# Substitutions in a nanobody designed against a helix-turn-helix regulator

The starting design was a 122-residue nanobody modelled against a helix-turn-helix transcriptional regulator from Actinomycetes.

Target sequence: MNGLTDREREVLALVGRGMSNEEIARELVLSPATAKTHVSRAMVKLGVRDRAQLVVLAYETALVTPGWSRDG

Starting nanobody: QVQLQESGGGLVQPGGSLRLSCSASGSISSLDILGWYRQALGKQRELVANIFADDGTEYIDSVKGRFTISRDNAKNMVYLQMNSLKPEDTAVYFCNANKISDDPSGRMYEYWGQGTQVTVSS

Backbone model:
């Protein structure tokens, strides 16, 4: 949200959808190491220390809305 | 568990160079984020540079083009090459490492060195 790049928002949204680093890598056509790097950068920038906090932030910033969409 | 020890600090004139080294007691190839932070007298510790598992790097604006972070996985070493040093770079420099757990929690565990003093005198 505040100060996040487009890529960081994209990764945060995918984390908020419950995707693993491997799933994010496949979705974004990245290596697993690069996907983990994007998650790591988001965690540092947002000041969070675990993945659950990233999920919370994805919903609080409205990058992901409660909804059970399979729209992909 | 990882123990980190910095070296290479010292006194240098403005415009000079130093290379900081950080030795790790365990394998750094398994760590997700390696970095350098600094703390000037009376200030909060601040990020200087990170190197990530894919060798991507990030620097704060004030050091871009002057500092270079690198690592040598075979030697379990992290380096910070500091060029064109300025008085405002004077600080204690800390080696930092983070491991993000592989379990679903994705918890971040961090490790710190003891620090090495860098002084840039005018």
């Amino acid at each position: 949200m505040n100060g996040l790049t487009d890529r960081e928002r994209e990764v945060l949204a995918l984390v908020g959808r419950g995707m693993s680093n491997e799933e994010i890598a496949r979705e974004l056509v990245l290596s697993p190491a690069t996907a983990k790097t994007h998650v790591s950068r988001a965690m540092v920038k947002l000041g969070v220390r675990d993945r659950a906090q990233l999920v919370v932030l994805a919903y609080e910033t409205a990058l992901v809305t409660p909804g059970w969409s399979r729209d992909g | 568990q990882v123990q980190l020890q910095e070296s290479g600090g010292g006194l240098v004139q403005p415009g000079g160079s130093l290379r900081l080294s950080c030795s790790a007691s365990g394998s750094i190839s398994s760590l997700d984020i390696l970095g350098w932070y600094r703390q000037a007298l009376g200030k909060q510790r601040e990020l200087v540079a990170n190197i990530f598992a894919d060798d991507g790097t990030e620097y704060i604006d004030s050091v871009k083009g002057r500092f270079t972070i690198s690592r040598d996985n075979a030697k379990n070493m992290v380096y910070l090459q500091m060029n064109s040093l300025k008085p405002e770079d004077t600080a204690v420099y800390f080696c930092n490492a983070n491991k993000i757990s592989d379990d679903p929690s994705g918890r971040m565990y961090e490790y710190w060195g003891q620090g090495t003093q860098v002084t840039v005198s005018s």

Numbering runs sequentially along each chain and follows no antibody scheme. Every structure and outcome here was predicted by computer, and no binding was measured.

All three of the nanobody's CDR loops met a largely helical surface. In CDR1, Asp32 formed a salt bridge with the target's Lys36, and Ile33 rested on its Ser40 and Val44. CDR2 covered the target's Thr37 and Arg41, with Glu58 pairing with that arginine. CDR3 stretched from the target's Lys36 to its Arg49 and Arg51, which accepted or donated backbone hydrogen bonds.

Each trial altered the baseline, meaning the best design so far, and was compared with it.

## Trial 1: Tyrosine in place of Asp32

Tyrosine replaced the CDR1 aspartate that paired with the target's Lys36. The substitution was predicted to weaken binding. The model found no reliable pose, perhaps because a bulky, neutral ring could not stand in for the charge.

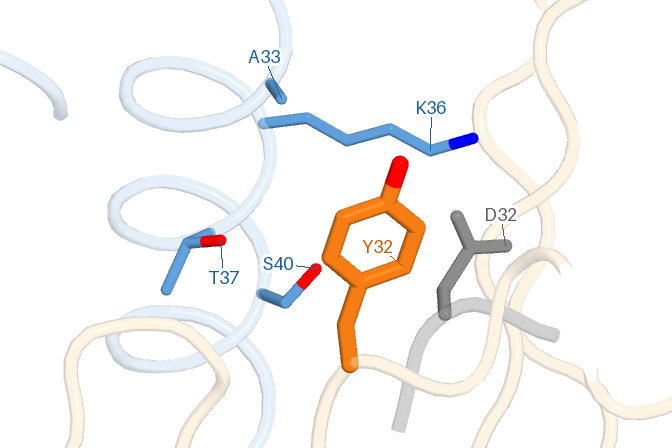
Tyrosine in place of Asp32 near the target's Lys36, Thr37 and Ser40, with the old side chain gray, the new one orange and target residues blue. Throughout, dashed lines are the polar contacts of just the one model drawn; the text follows the consensus of the predictions, so the two can differ.

## Trial 2: Glutamine in place of Asp102

Asp102, in CDR3, made a second salt bridge to the target's Lys36. With glutamine there, predicted binding was about the same, and the baseline stood. Gln102 held no lasting contact, so this bridge appeared dispensable, possibly because Asp32 already paired with the lysine.

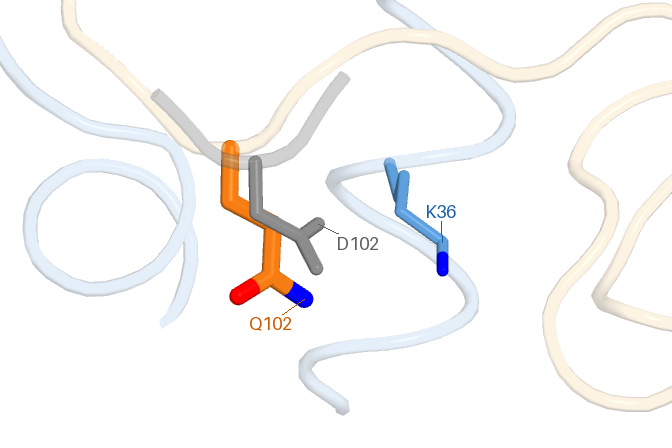
Glutamine in place of Asp102, with the target's Lys36.

## Trial 3: Tyrosine in place of Asp54

Asp54, in CDR2, lay against the target's Thr37 alone. The tyrosine variant was expected to be a stronger binder and became the baseline.

Tyr54 spread across the target's Thr34, Thr37 and His38, and covering more helix with a flat ring probably explained the gain. Elsewhere, Asp32 gained a hydrogen bond to the target's Ser40 and Ile33 reached its Arg41, although Glu110 lost a salt bridge to its Arg49.

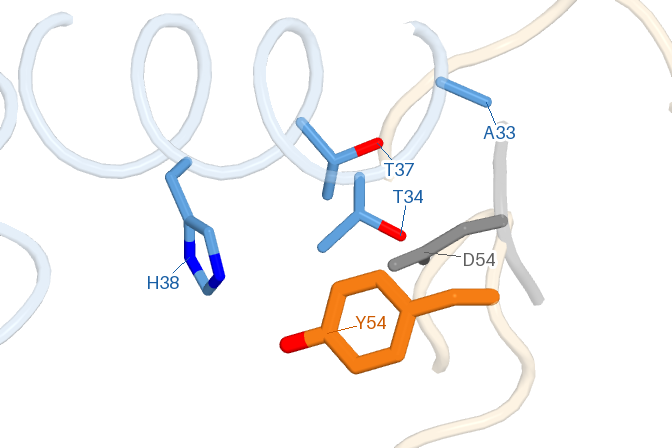
Tyrosine in place of Asp54, with the target's Thr34, Thr37 and His38.

## Trial 4: Alanine in place of Asn98

Asn98, in CDR3, only brushed the target's Ser40 and Val44. Alanine made the design less likely to bind, by the model. Ala98 had no stable contact, while Asp32 lost the target's Ser40 and Ile33 its Arg41. The asparagine may have been supporting CDR1.

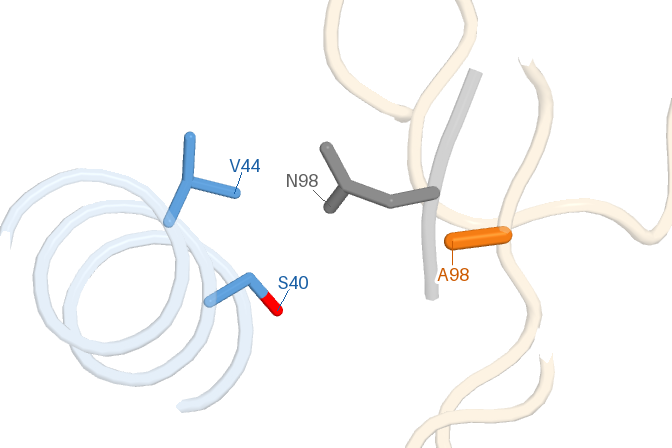
Alanine in place of Asn98, with the target's Ser40 and Val44.

## Trial 5: Leucine in place of Ile33, phenylalanine in place of Ala53

Ile33 sat against the target's Ser40 and Arg41, and Ala53, in CDR2, grazed its Thr37. With leucine and phenylalanine in their places, predicted binding was far weaker. No dependable pose emerged. Either new shape might have fitted poorly, and this trial could not separate them.

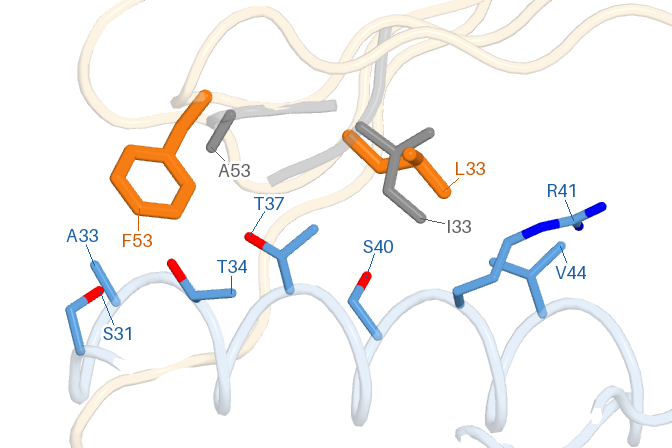
Leucine in place of Ile33 and phenylalanine in place of Ala53, with the target's Thr37, Ser40 and Arg41.

## Trial 6: Aspartate in place of Ile100

Ile100, in CDR3, nestled against the target's Lys36, Val39, Ser40 and Met43, with a backbone hydrogen bond to the lysine. Aspartate was predicted to weaken binding greatly, and the pose became uncertain. A short, charged side chain probably covered this partly hydrophobic patch poorly and was costly to bury.

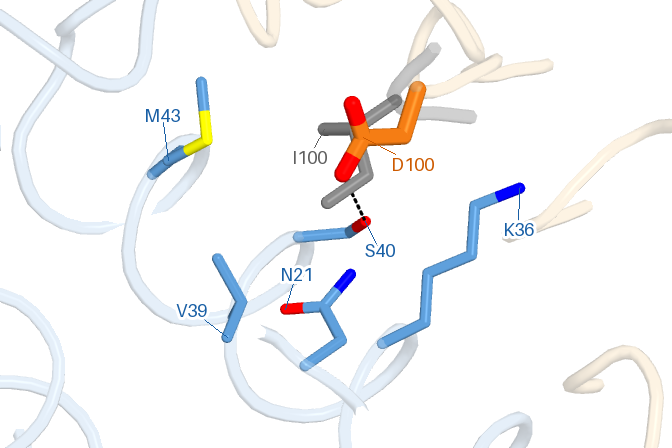
Aspartate in place of Ile100, with the target's Lys36, Val39, Ser40 and Met43.

## Trial 7: Tyrosine in place of Asp102

Asp102, still paired with the target's Lys36, was now changed to tyrosine. This variant was expected to be a much weaker binder and had no trustworthy pose. Since glutamine had been tolerated, the ring's bulk or its effect on the loop was a likelier cause than the missing charge.

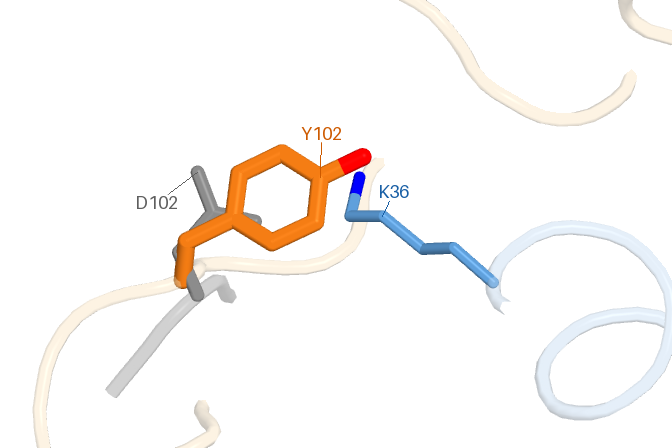
Tyrosine in place of Asp102, laid onto the earlier design's pose near the target's Lys36.

## Trial 8: Tyrosine in place of Asn50

Asn50, in CDR2, made only glancing contact with the target's Arg41. Tyrosine left the design far less likely to bind, by the model, which could not place it with confidence. The ring may have crowded the space around that arginine.

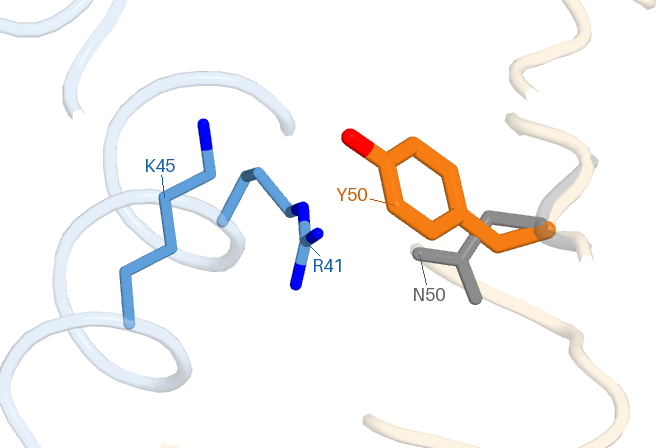
Tyrosine in place of Asn50, laid onto the earlier design's pose near the target's Arg41 and Lys45.

## Trial 9: Leucine in place of Ala53, isoleucine in place of Gly106

Ala53 skimmed the target's Thr37, while Gly106, in CDR3, lay lightly against its Met43, Arg49, Asp50 and Arg51. Together, leucine and isoleucine were predicted to weaken binding sharply. The pose was unresolved. Both added bulk, and losing glycine could have strained the loop, but neither was tested alone.

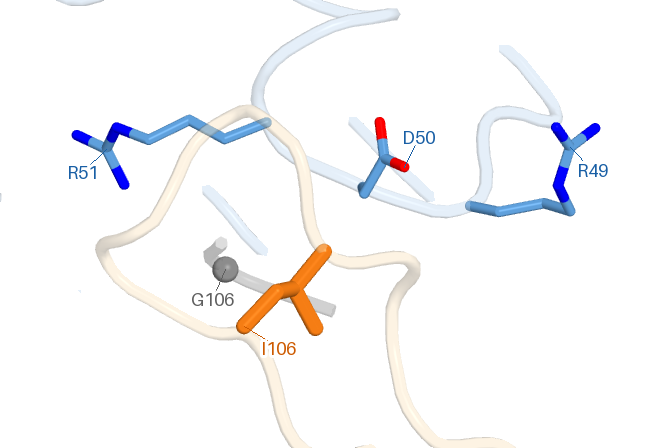
Isoleucine in place of Gly106, laid onto the earlier design's pose near the target's Arg49, Asp50 and Arg51.

## Trial 10: Threonine in place of Tyr54

Threonine replaced the ring spanning the target's Thr34, Thr37 and His38. Predicted binding was much weaker. Thr54 reached only the target's Thr37, and Asp32 and Ile33 lost their contacts with its Ser40 and Arg41, respectively. A hydroxyl on a short side chain apparently could not replace the ring's coverage.

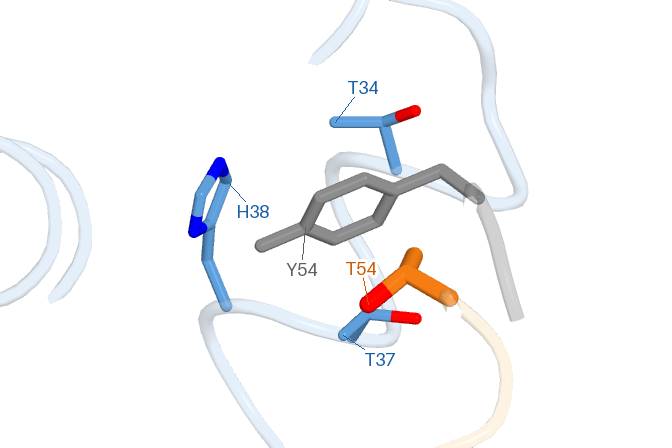
Threonine in place of Tyr54, with the target's Thr34, Thr37 and His38.

## Trial 11: Isoleucine in place of Leu31, histidine in place of Ile100

Leu31, in CDR1, had no persistent contact, whereas Ile100 covered the target's Lys36, Val39, Ser40 and Met43. With isoleucine at 31 and histidine at 100, the design was more likely to bind, by the model, and both were carried forward.

His100 kept the old contacts and added hydrogen bonds to the target's Asn21 and Ser40, while Ile31 made no steady contact. Tyr54 and Gly106 gained hydrogen bonds to the target's Arg41 and Arg51, respectively, and Asp102 lost its salt bridge. Histidine's ability to both pack and hydrogen-bond offered a plausible explanation, but neither substitution was isolated.

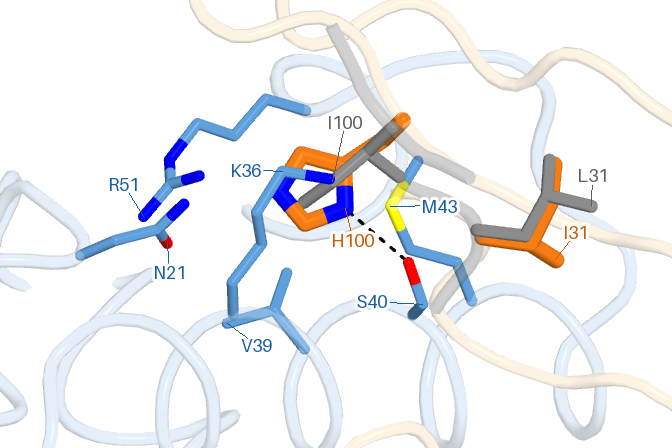
Histidine in place of Ile100 and isoleucine in place of Leu31, with the target's Asn21, Lys36, Ser40 and Met43.

## Trial 12: Valine in place of Tyr54

Tyr54 now hydrogen-bonded to the target's Arg41 as well as covering its Thr34, Thr37 and His38. The valine variant was expected to be a far weaker binder. Val54 touched only the target's Ala33 and Thr34, and Asp32 lost its Thr37 and Ser40 contacts. Like threonine, valine seemed too short to span the site.

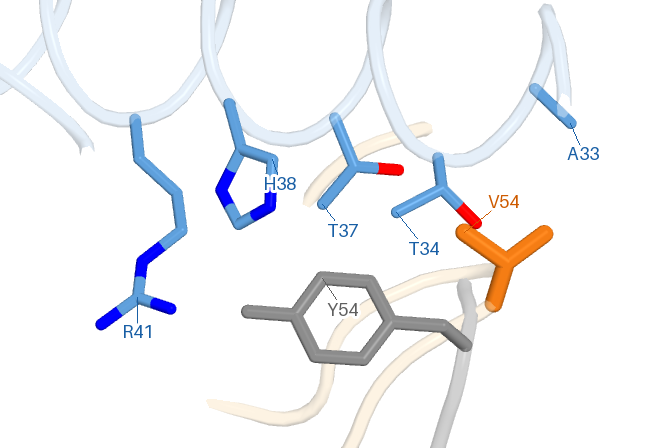
Valine in place of Tyr54, with the target's Ala33, Thr34, Thr37 and His38.

## Trial 13: Leucine in place of Ile33

Ile33, against the target's Ser40 and Arg41, was changed to leucine on its own. Predicted binding was far weaker, with no credible pose. The two residues are isomers, so branching probably mattered here. Leucine might also have been enough to explain trial 5, leaving the effect of Phe53 unknown.

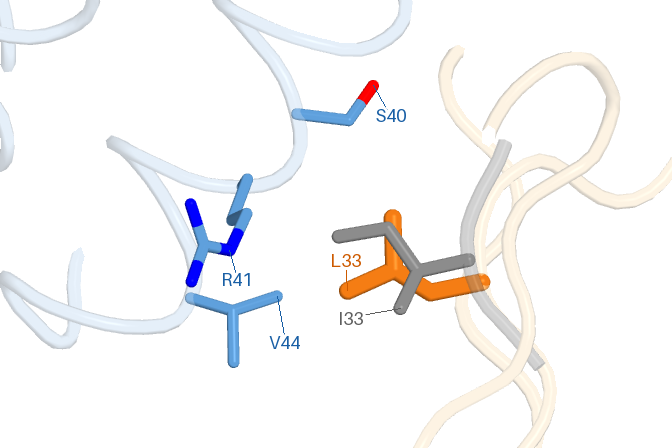
Leucine in place of Ile33, with the target's Ser40, Arg41 and Val44.

## Trial 14: Leucine in place of Tyr54, lysine in place of Glu58

Tyr54 and Glu58 both engaged the target's Arg41, through a hydrogen bond and a salt bridge, and the ring also covered the nearby helix. With leucine and lysine, the design was much less likely to bind, by the model. It settled on no clear pose. Losing the ring, putting a positive charge near arginine, or both could have been responsible.

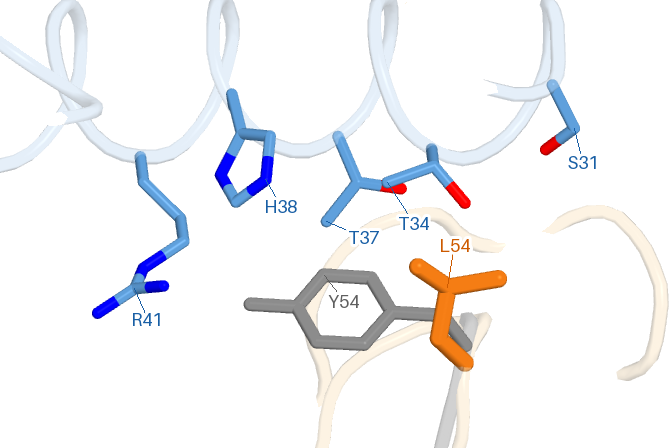
Leucine in place of Tyr54, laid onto the earlier design's pose near the target's Thr34, Thr37, His38 and Arg41.

## Trial 15: Arginine in place of Lys99

Lys99, in CDR3, made only slight contact with the target's Lys36 and Ser40. Arginine was predicted to strengthen binding and joined the baseline. Arg99 touched the same residues just as lightly, and Asp32 stopped packing against the target's Thr37. The contacts did not explain the gain.

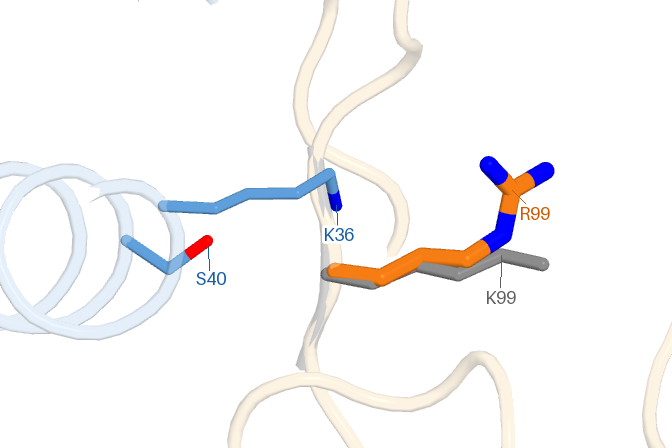
Arginine in place of Lys99, with the target's Lys36 and Ser40.

## Trial 16: Glycine in place of Arg107

Arg107, in CDR3, grazed the target's Arg49 and Asp50. The glycine variant was expected to be a much weaker binder. Gly107 kept the same faint contacts, so they offered no explanation. A second glycine beside Gly106 may have made the loop too flexible.

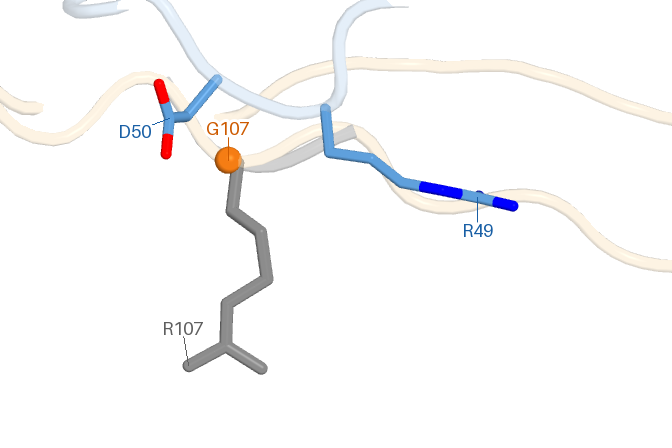
Glycine in place of Arg107, with the target's Arg49 and Asp50.

## Trial 17: Aspartate in place of Tyr54, isoleucine in place of His100

Tyr54 covered the target's Thr34, Thr37 and His38, and His100 hydrogen-bonded to its Asn21 and Ser40. Restoring the original aspartate and isoleucine was predicted to weaken binding greatly. Asp54 touched only the target's Thr37, while Ile100 lost the hydrogen bonds and the contact with its Val39. Both losses probably contributed, in unknown shares.

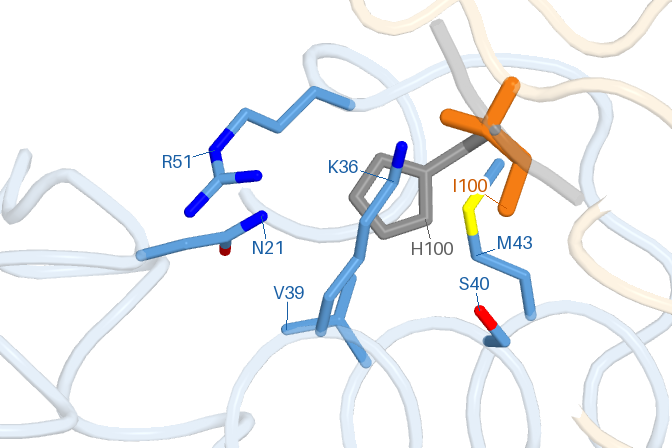
Isoleucine in place of His100, with the target's Asn21, Lys36, Val39, Ser40 and Met43.

## The final design

The best design came from trial 15 and carried Ile31, Tyr54, Arg99 and His100. Its interface was modelled with confidence, and it was expected to be a far stronger binder than the starting nanobody.

Final nanobody: QVQLQESGGGLVQPGGSLRLSCSASGSISSIDILGWYRQALGKQRELVANIFAYDGTEYIDSVKGRFTISRDNAKNMVYLQMNSLKPEDTAVYFCNANRHSDDPSGRMYEYWGQGTQVTVSS

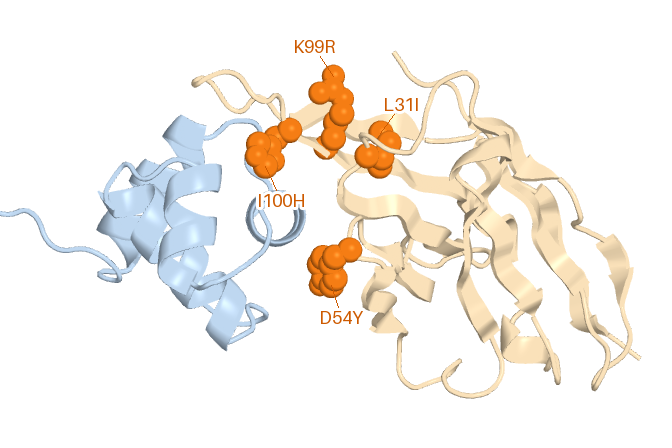
The final complex, with the target pale blue, the nanobody pale orange and side chains that differ from the start as orange spheres.

## What this target wants from a binder

The predictions favored broad coverage of the target's helix from Thr34 to Val44. Binder position 54 did best with tyrosine, whose ring spanned the target's Thr34, Thr37 and His38. At position 100, the preferred design had a histidine that combined packing with hydrogen bonds to the target's Asn21 and Ser40, though it arrived together with Ile31. Arginine was favored over lysine at 99, for unclear reasons.

Around these, the nanobody's Asp32 and Glu58 supplied negative partners for the target's Lys36 and Arg41. Ile33, Phe52 and Asn98 packed along the helix, while Ser105, Gly106 and Met108 made backbone hydrogen bonds to the target's Arg49 and Arg51.

The predictions argued against small side chains at binder position 54, tyrosine at 32, 50 or 102, leucine at 33, alanine at 98, aspartate at 100 and glycine at 107. Added bulk at 53 and 106 and lysine at 58 were disfavored only in combinations. Even residues with little target contact could matter to predicted binding.